Biochemist: The target is the gliding motility-associated C-terminal domain-containing protein from Flavobacteriaceae.

Target sequence: MGCIIQRGISPNNDGENDSFDLSAYDVRRLVIFNRYGTEVYSRNNYVNEWFGQDSSGNELTDATYFYVITTNDGKEITGWIYVNR

Starting nanobody, numbered sequentially: QVQLQESGGGLVQAGGSLRLSCAASGRAFRRLEAGWFRQAPGKEREFVAAISWSDGSTYDADSVKGRFAISRDNAKNTVYLQMNSLKPEDTAVYYCAAIILDLLGDPDNIRWYWGQGTQVTVSS

The predicted pose of the binder on its target:
Amino acid sequence: MGCIIQRGISPNNDGENDSFDLSAYDVRRLVIFNRYGTEVYSRNNYVNEWFGQDSSGNELTDATYFYVITTNDGKEITGWIYVNR
Amino acid sequence: QVQLQESGGGLVQAGGSLRLSCAASGRAFRRLEAGWFRQAPGKEREFVAAISWSDGSTYDADSVKGRFAISRDNAKNTVYLQMNSLKPEDTAVYYCAAIILDLLGDPDNIRWYWGQGTQVTVSS
């Protein structure tokens, strides 16, 4: 489990790449932004439960999203991830 | 507190190039991500390019891929957008943006901070 974070998820309920897996990190907070800069999802103490939905539970469109991860040991990690159903 | 200042916009003919700059200033902050967004008249503001401060990786929107390049100069706290092969469709106000951790504020207040914008006009 190196330092590699997924570049995509495919949440089509097939058991593969369905969620954003951050189990290698002790995540304090995850925030997801869409391509307009709008927050669409956030979670404190994230436990691999983002399947490409917004905070209301509605499916997000297939697109690239931006993430910010903060960890309990004081790291900040940013990047982007594709949602492709 | 933290201020983002764009420069380098202007009028250019199609096929030309411009380089936008964005300097960040302020106290007690860390930049987590920087990027450029743009807004054409009558449209929503849209993502153009971003660079991650954690590993320096970049991402470009499909509409500008191969033509625009984002880069950074950590010593100057400055982010650049090199725009080549400009098209009339690139005409927009370009906004510098950053996700900033304010070290004096709430560490969970993670959001994009925005500059005031610089006009880029590409004539045919």
């Amino acid at each position: 489990m190196g330092c590699i974070i997924q570049r995509g998820i495919s949440p089509n309920n097939d058991g593969e790449n369905d969620s954003f897996d951050l189990s290698a990190y002790d995540v304090r907070r995850l925030v997801i932004f869409n391509r307009y800069g709008t927050e669409v999802y956030s979670r404190n103490n994230y436990v691999n439960e983002w399947f490409g939905q917004d905070s209301s539970g509605n499916e997000l469109t297939d697109a690239t999203y931006f993430y910010v991860i903060t960890t309990n040991d004081g790291k900040e990690i940013t990047g982007w991830i594709y949602v492709n159903r | 507190q933290v201020q983002l200042q764009e420069s380098g916009g202007g009028l250019v003919q199609a096929g030309g190039s411009l380089r936008l700059s964005c300097a960040a200033s302020g106290r007690a902050f860390r930049r987590l991500e920087a990027g450029w967004f743009r807004q054409a008249p009558g449209k929503e503001r849209e993502f153009v390019a971003a660079i991650s401060w954690s590993d320096g990786s970049t991402y470009d929107a499909d509409s500008v891929k191969g033509r625009f390049a984002i880069s950074r100069d950590n010593a100057k706290n400055t982010v650049y957008l090199q725009m080549n092969s400009l098209k009339p469709e690139d005409t927009a106000v370009y906004y510098c943006a950053a996700i900033i951790l304010d070290l004096l504020g709430d560490p969970d207040n993670i959001r994009w901070y925005w500059g005031q914008g610089t006009q880029v006009t590409v004539s045919s």

Structural biologist: Every structure here, and every gain, loss or tie, is computed rather than measured.

Biochemist: The first trial is p.Tyr59Phe in CDR2. The tyrosine hydrogen-bonds to the target's Thr64 and rests against Thr64, Phe66 and Trp80. Is the variant a poorer binder?

Structural biologist: No, it is predicted to be equivalent, so the starting design remains the incumbent, our best so far. Phenylalanine keeps the packing without the hydrogen bond, suggesting the hydroxyl adds little.

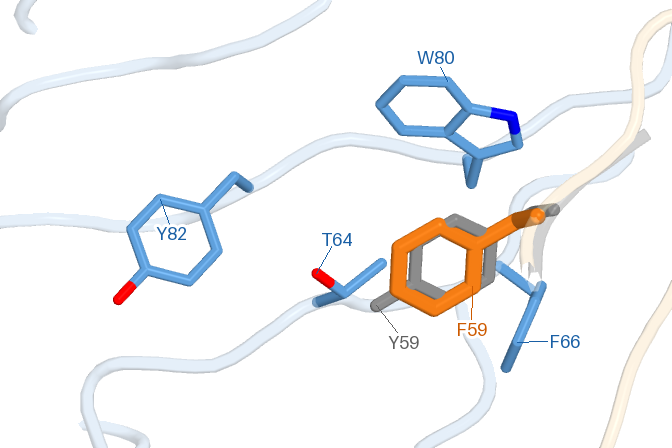
The p.Tyr59Phe swap near Thr64, Phe66 and Trp80, with the old side chain gray, the new one orange and target residues blue. Throughout, dashed lines are the polar contacts of just the one model drawn; the text goes by what most predictions agree on, which may be fewer bonds.

Biochemist: Next come p.Leu101Trp and p.Ile110Phe in CDR3. Leu101 grazes the target's Glu76, while Ile110 lies against its Val31, Phe33 and Val68. The effect on binding?

Structural biologist: Negative, and strongly so in the prediction. No reliable binding arrangement emerges. The larger rings may crowd the interface, but neither can be blamed individually.

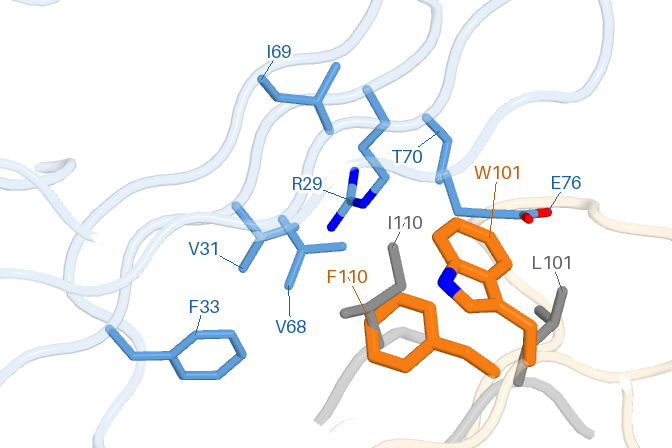
The p.Leu101Trp and p.Ile110Phe swaps laid onto the incumbent's pose, near target Val31, Phe33, Val68 and Glu76.

Biochemist: Glu33 in CDR1 sits against the target's Thr78. Is binding impaired by p.Glu33Ile?

Structural biologist: Not at all; predicted binding is enhanced, making this the incumbent. Isoleucine still touches Thr78, and the binder's Trp112 gains contact with target Phe66 and a hydrogen bond to the Gly37 backbone, though contacts with target Arg35 and Tyr36 are lost. A hydrophobic side chain probably suits this largely nonpolar strand surface better than a partly buried charge.

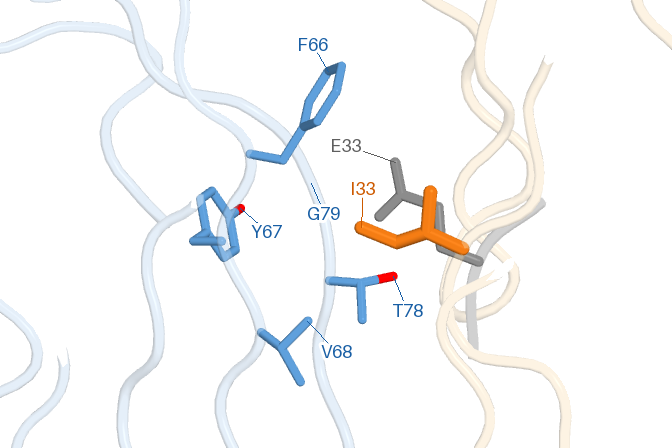
The p.Glu33Ile swap beside target Phe66, Val68 and Thr78.

Biochemist: Now p.Leu32Pro with p.Tyr59Lys. Leu32 in CDR1 touches the target's Glu76 and bonds through its backbone to Thr78; Tyr59 covers Thr64, Phe66 and Trp80. Is the pair likely to hurt the interaction?

Structural biologist: Yes, the prediction says it does. Proline keeps the backbone bond but leaves Glu76, and lysine gives up Phe66 and the Thr64 hydrogen bond. A charge may suit that aromatic patch poorly, although proline could equally be responsible.

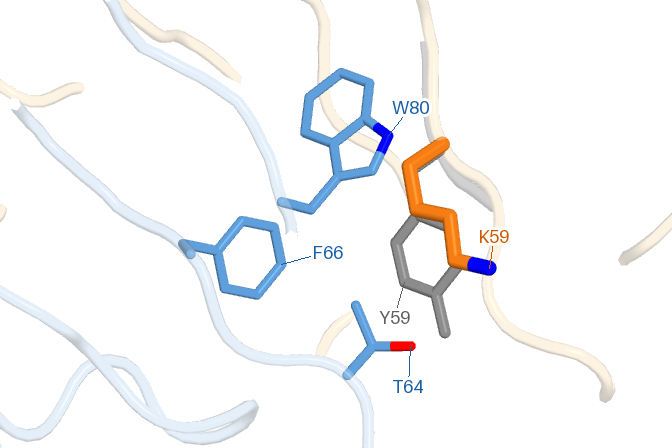
The p.Tyr59Lys swap with target Thr64, Phe66 and Trp80.

Biochemist: Trp112 in CDR3 contacts the target's Phe33, Gly37 and Phe66, and hydrogen-bonds to the Gly37 backbone. Does p.Trp112His make a weaker binder?

Structural biologist: Yes, a weaker one as modelled. Histidine retains only the packing against Gly37. Its smaller, more polar ring apparently cannot span the two target phenylalanines.

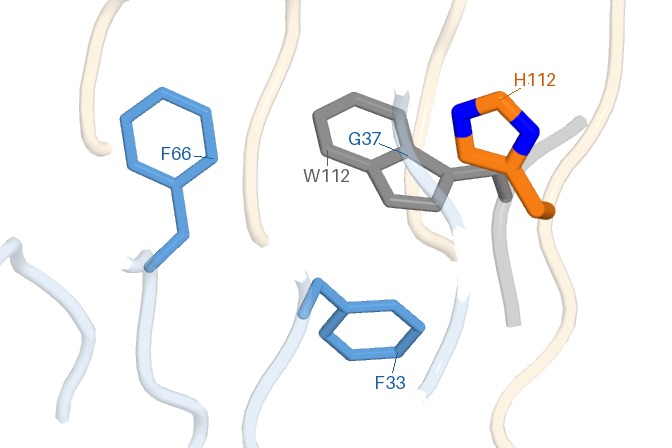
The p.Trp112His swap near target Phe33, Gly37 and Phe66.

Biochemist: Take p.Trp112Phe at that same site, together with p.Ser52Asn in CDR2, where serine hydrogen-bonds to the side chain and backbone of target Thr78. Poorer than the incumbent?

Structural biologist: Yes, predicted to be poorer. Asparagine keeps those bonds and reaches target Trp80, but the binder's Ser54 loses its bond to the Thr78 backbone. Phe112 holds Phe33 and Gly37 while losing Phe66 and the hydrogen bond. That fits a need for tryptophan's size, though the swaps aren't separated.

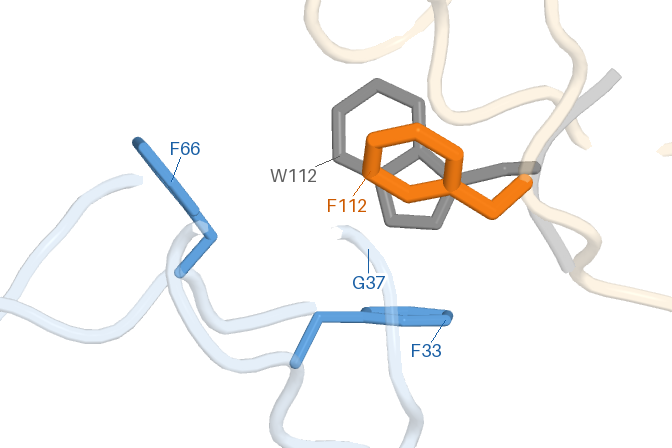
The p.Trp112Phe swap near target Phe33, Gly37 and Phe66.

Biochemist: What about p.Ile51Phe with p.Tyr59Met, both in CDR2? Ile51 has no consistent target contact, and Tyr59 still sits on the target's Thr64, Phe66 and Trp80. The effect, briefly?

Structural biologist: Positive, by prediction, and the pair joins the incumbent. Methionine keeps tyrosine's packing partners, while Phe51 only brushes Trp80. The binder's Ala50 now meets Trp80 and its Ile33 meets Phe66, although Trp112 loses its hydrogen bond. Flexible methionine may let the surfaces settle together, but the credit can't be divided.

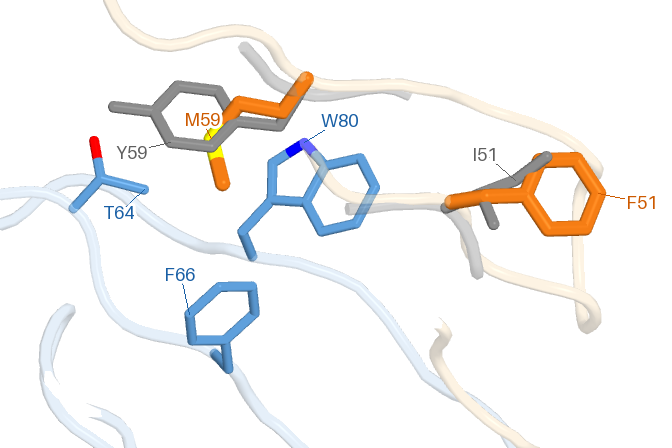
The p.Ile51Phe and p.Tyr59Met swaps with target Thr64, Phe66 and Trp80.

Biochemist: Arg30 in CDR1 forms a salt bridge with the target's Glu76. Does p.Arg30Pro impair binding?

Structural biologist: Yes, computed binding is impaired. Proline makes no lasting target contact. Losing the charge pair is the likely cause, perhaps along with a more constrained loop.

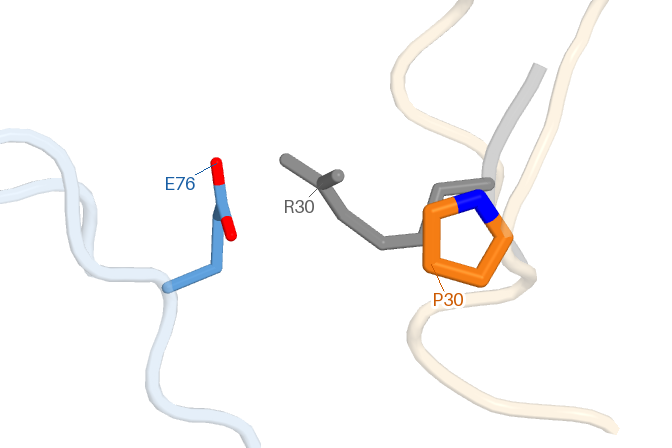
The p.Arg30Pro swap and target Glu76.

Biochemist: Asp108 in CDR3 forms a salt bridge with target Arg28, and both packs against Arg29 and bonds to it through the backbone. Is p.Asp108Phe likely to hurt?

Structural biologist: No, the predicted interaction stays about the same, and the incumbent keeps aspartate. Phenylalanine retains the backbone bond and lies against the target's Arg28, Arg29 and Asn44. That packing may compensate for the salt bridge.

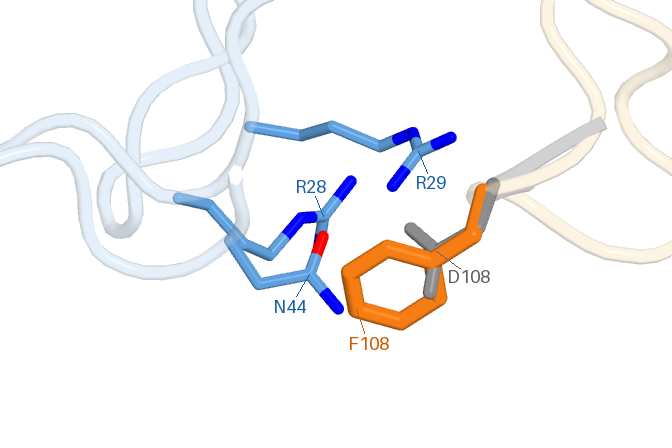
The p.Asp108Phe swap among target Arg28, Arg29 and Asn44.

Biochemist: In the incumbent, Leu101 rests against target Glu76. Does p.Leu101Arg weaken the binder?

Structural biologist: Not weaker; stronger, the prediction says, so this becomes the incumbent. Arginine keeps that packing, adds a salt bridge to Glu76 and hydrogen-bonds to target Thr70. It probably helps by giving the carboxylate a charged partner where leucine offered only hydrocarbon.

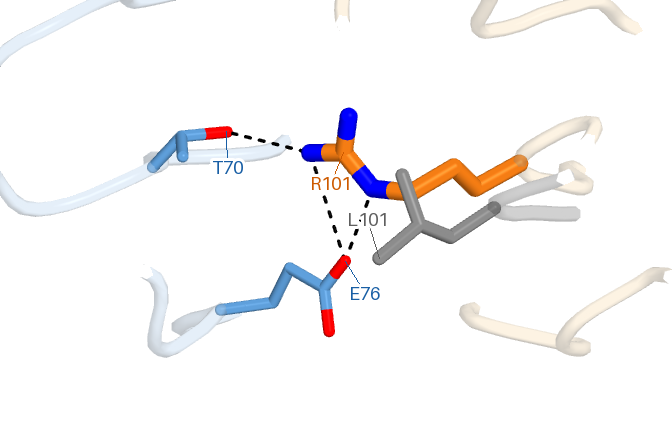
The p.Leu101Arg swap with target Thr70 and Glu76.

Biochemist: Then p.Ala50Pro with p.Arg101Lys. Ala50 in CDR2 touches target Trp80, and Arg101 engages Thr70 and Glu76. Is this a poorer binder?

Structural biologist: Yes, poorer in the model. Lysine keeps the salt bridge but loses the Thr70 bond and the Glu76 packing. Proline adds contact with target Phe66, while the binder's Ile33 and Phe47 lose theirs. Either lysine's shorter reach or proline disturbing its neighbours could explain it.

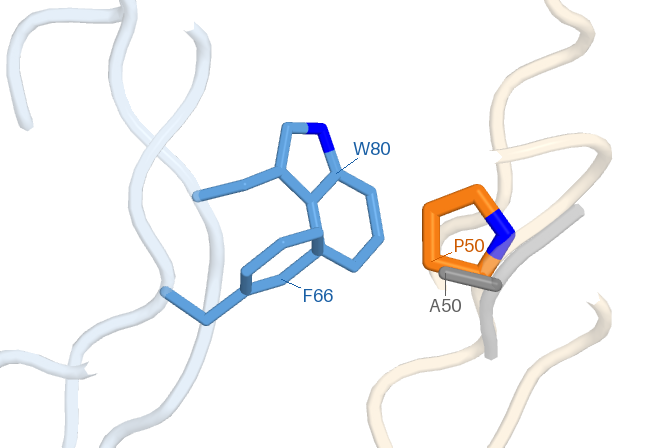
The p.Ala50Pro swap beside target Phe66 and Trp80.

Biochemist: Next is p.Ala50Val with p.Ile99Glu. Ala50 again starts against target Trp80, and Ile99 in CDR3 against target Phe33. In a word?

Structural biologist: Negative, with a large predicted drop. Valine touches Phe66 and Trp80, and glutamate lies against Phe33 and Val68. Burying a carboxylate on that hydrophobic patch is probably costly. Valine may contribute too, since the binder's Phe47 again loses Phe66.

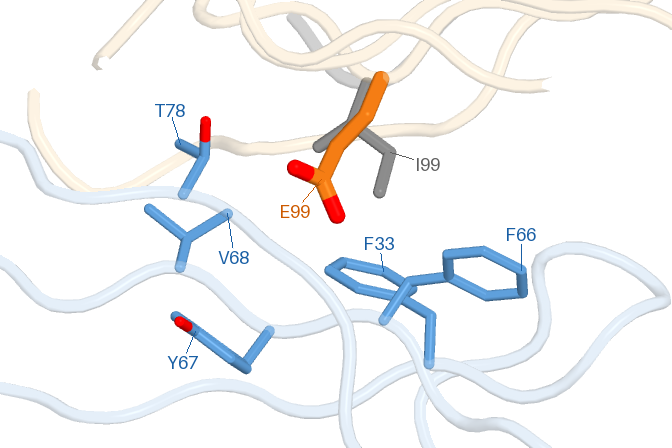
The p.Ile99Glu swap near target Phe33, Phe66 and Val68.

Biochemist: The binder's Phe51 only skims target Trp80. Is binding impaired by p.Phe51His?

Structural biologist: No, it is predicted to be preserved, and the incumbent stands. Histidine's contact is just as marginal, which may be why a more polar ring is tolerated.

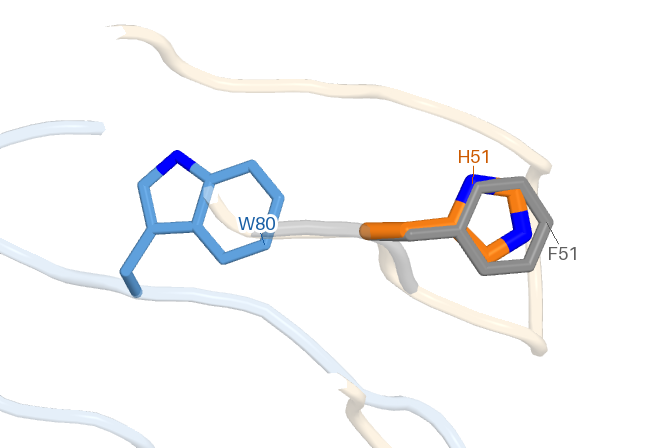
The p.Phe51His swap and target Trp80.

Biochemist: Consider p.Ser57Leu with p.Ile110Val. Ser57 in CDR2 hardly reaches target Trp80, while Ile110 sits on Phe33 and Val68. Are these likely to hurt?

Structural biologist: No, the modelled interaction is much the same, so neither is kept. Leucine merely grazes the target's Arg7 and Trp80, and valine keeps both of isoleucine's partners. A slightly smaller branched side chain seems sufficient at 110.

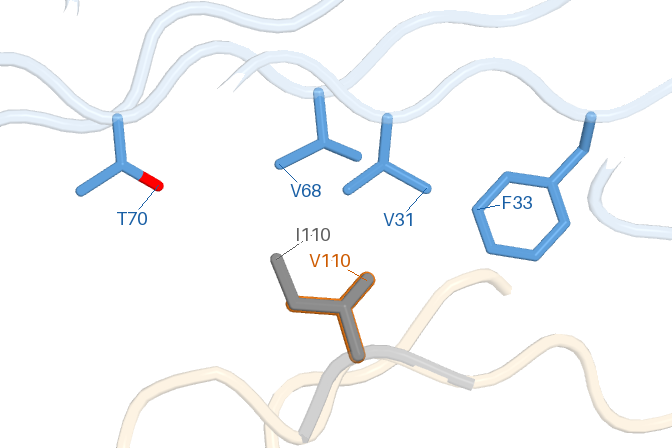
The p.Ile110Val swap near target Val31, Phe33 and Val68.

Biochemist: Ser54 in CDR2 nestles against the target's Ile77 and Thr78, hydrogen-bonding with both the backbone and side chain of Thr78. Does p.Ser54Lys make a weaker binder?

Structural biologist: Yes, predicted to be far weaker. Lysine reaches target Glu76 for a salt bridge but abandons Ile77 and Thr78. The close hydrogen bonding of a small side chain appears to be worth much more than another charge pair.

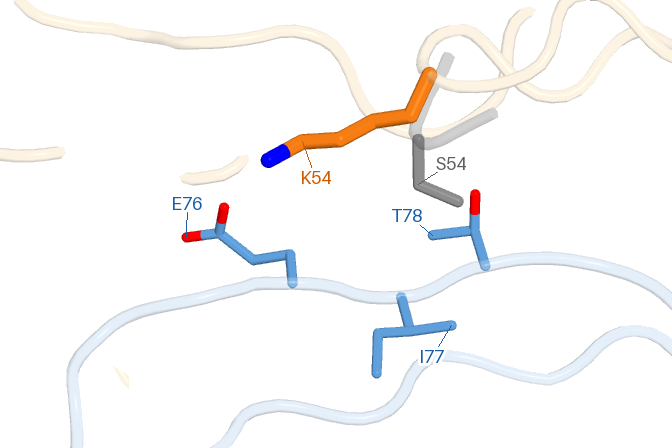
The p.Ser54Lys swap with target Glu76, Ile77 and Thr78.

Biochemist: Back at Phe51, with its faint touch on target Trp80, is the p.Phe51Tyr variant a poorer binder than the incumbent?

Structural biologist: No, an equivalent one by prediction, and phenylalanine stays. Tyrosine also just brushes Trp80, so the choice of ring seems unimportant. The binder's Arg101 comes near the like-charged target Arg28, with no evident net cost.

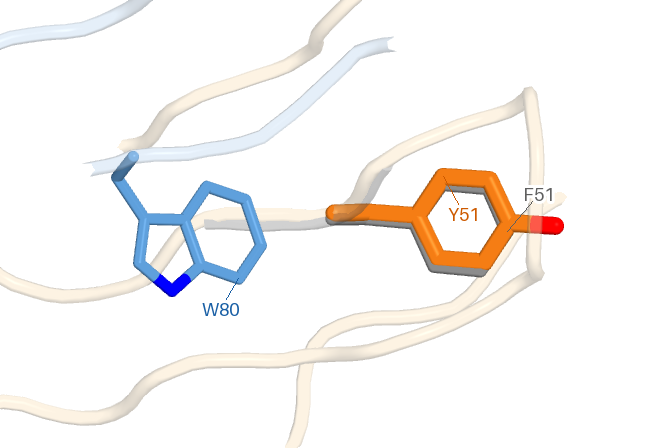
The p.Phe51Tyr swap and target Trp80.

Biochemist: Which design is best overall?

Structural biologist: The one carrying p.Glu33Ile, p.Ile51Phe, p.Tyr59Met and p.Leu101Arg. It is predicted to bind far better than the start, with a confidently modelled interface.

Its sequence is: QVQLQESGGGLVQAGGSLRLSCAASGRAFRRLIAGWFRQAPGKEREFVAAFSWSDGSTMDADSVKGRFAISRDNAKNTVYLQMNSLKPEDTAVYYCAAIIRDLLGDPDNIRWYWGQGTQVTVSS

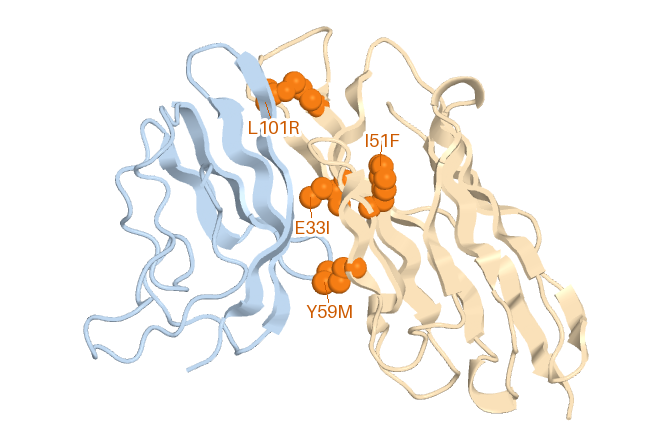
The whole final complex, with the target pale blue, the binder pale orange and side chains that differ from the start as orange spheres.

Biochemist: So what does this target want from a binder?

Structural biologist: The predictions favor hydrophobic cover over the target's Phe33, Phe66, Val68 and Trp80. On the binder, that means isoleucine at 33 and 99, isoleucine or valine at 110, an uncharged packing residue such as methionine at 59, and full-sized tryptophan at 112. Alongside, they favor serines at 52 and 54 bonding to target Thr78, and arginines at 30 and 101 pairing with target Glu76. Binder positions 51, 57 and 108 look more forgiving.

They disfavor shrinking Trp112, removing Arg30 or trading Ser54's hydrogen bonds for a salt bridge. Less certainly, because those swaps come in pairs, they argue against charges at 59 or 99, proline at 32, replacing Ala50 with proline or valine, and bulky rings at 101 and 110 together.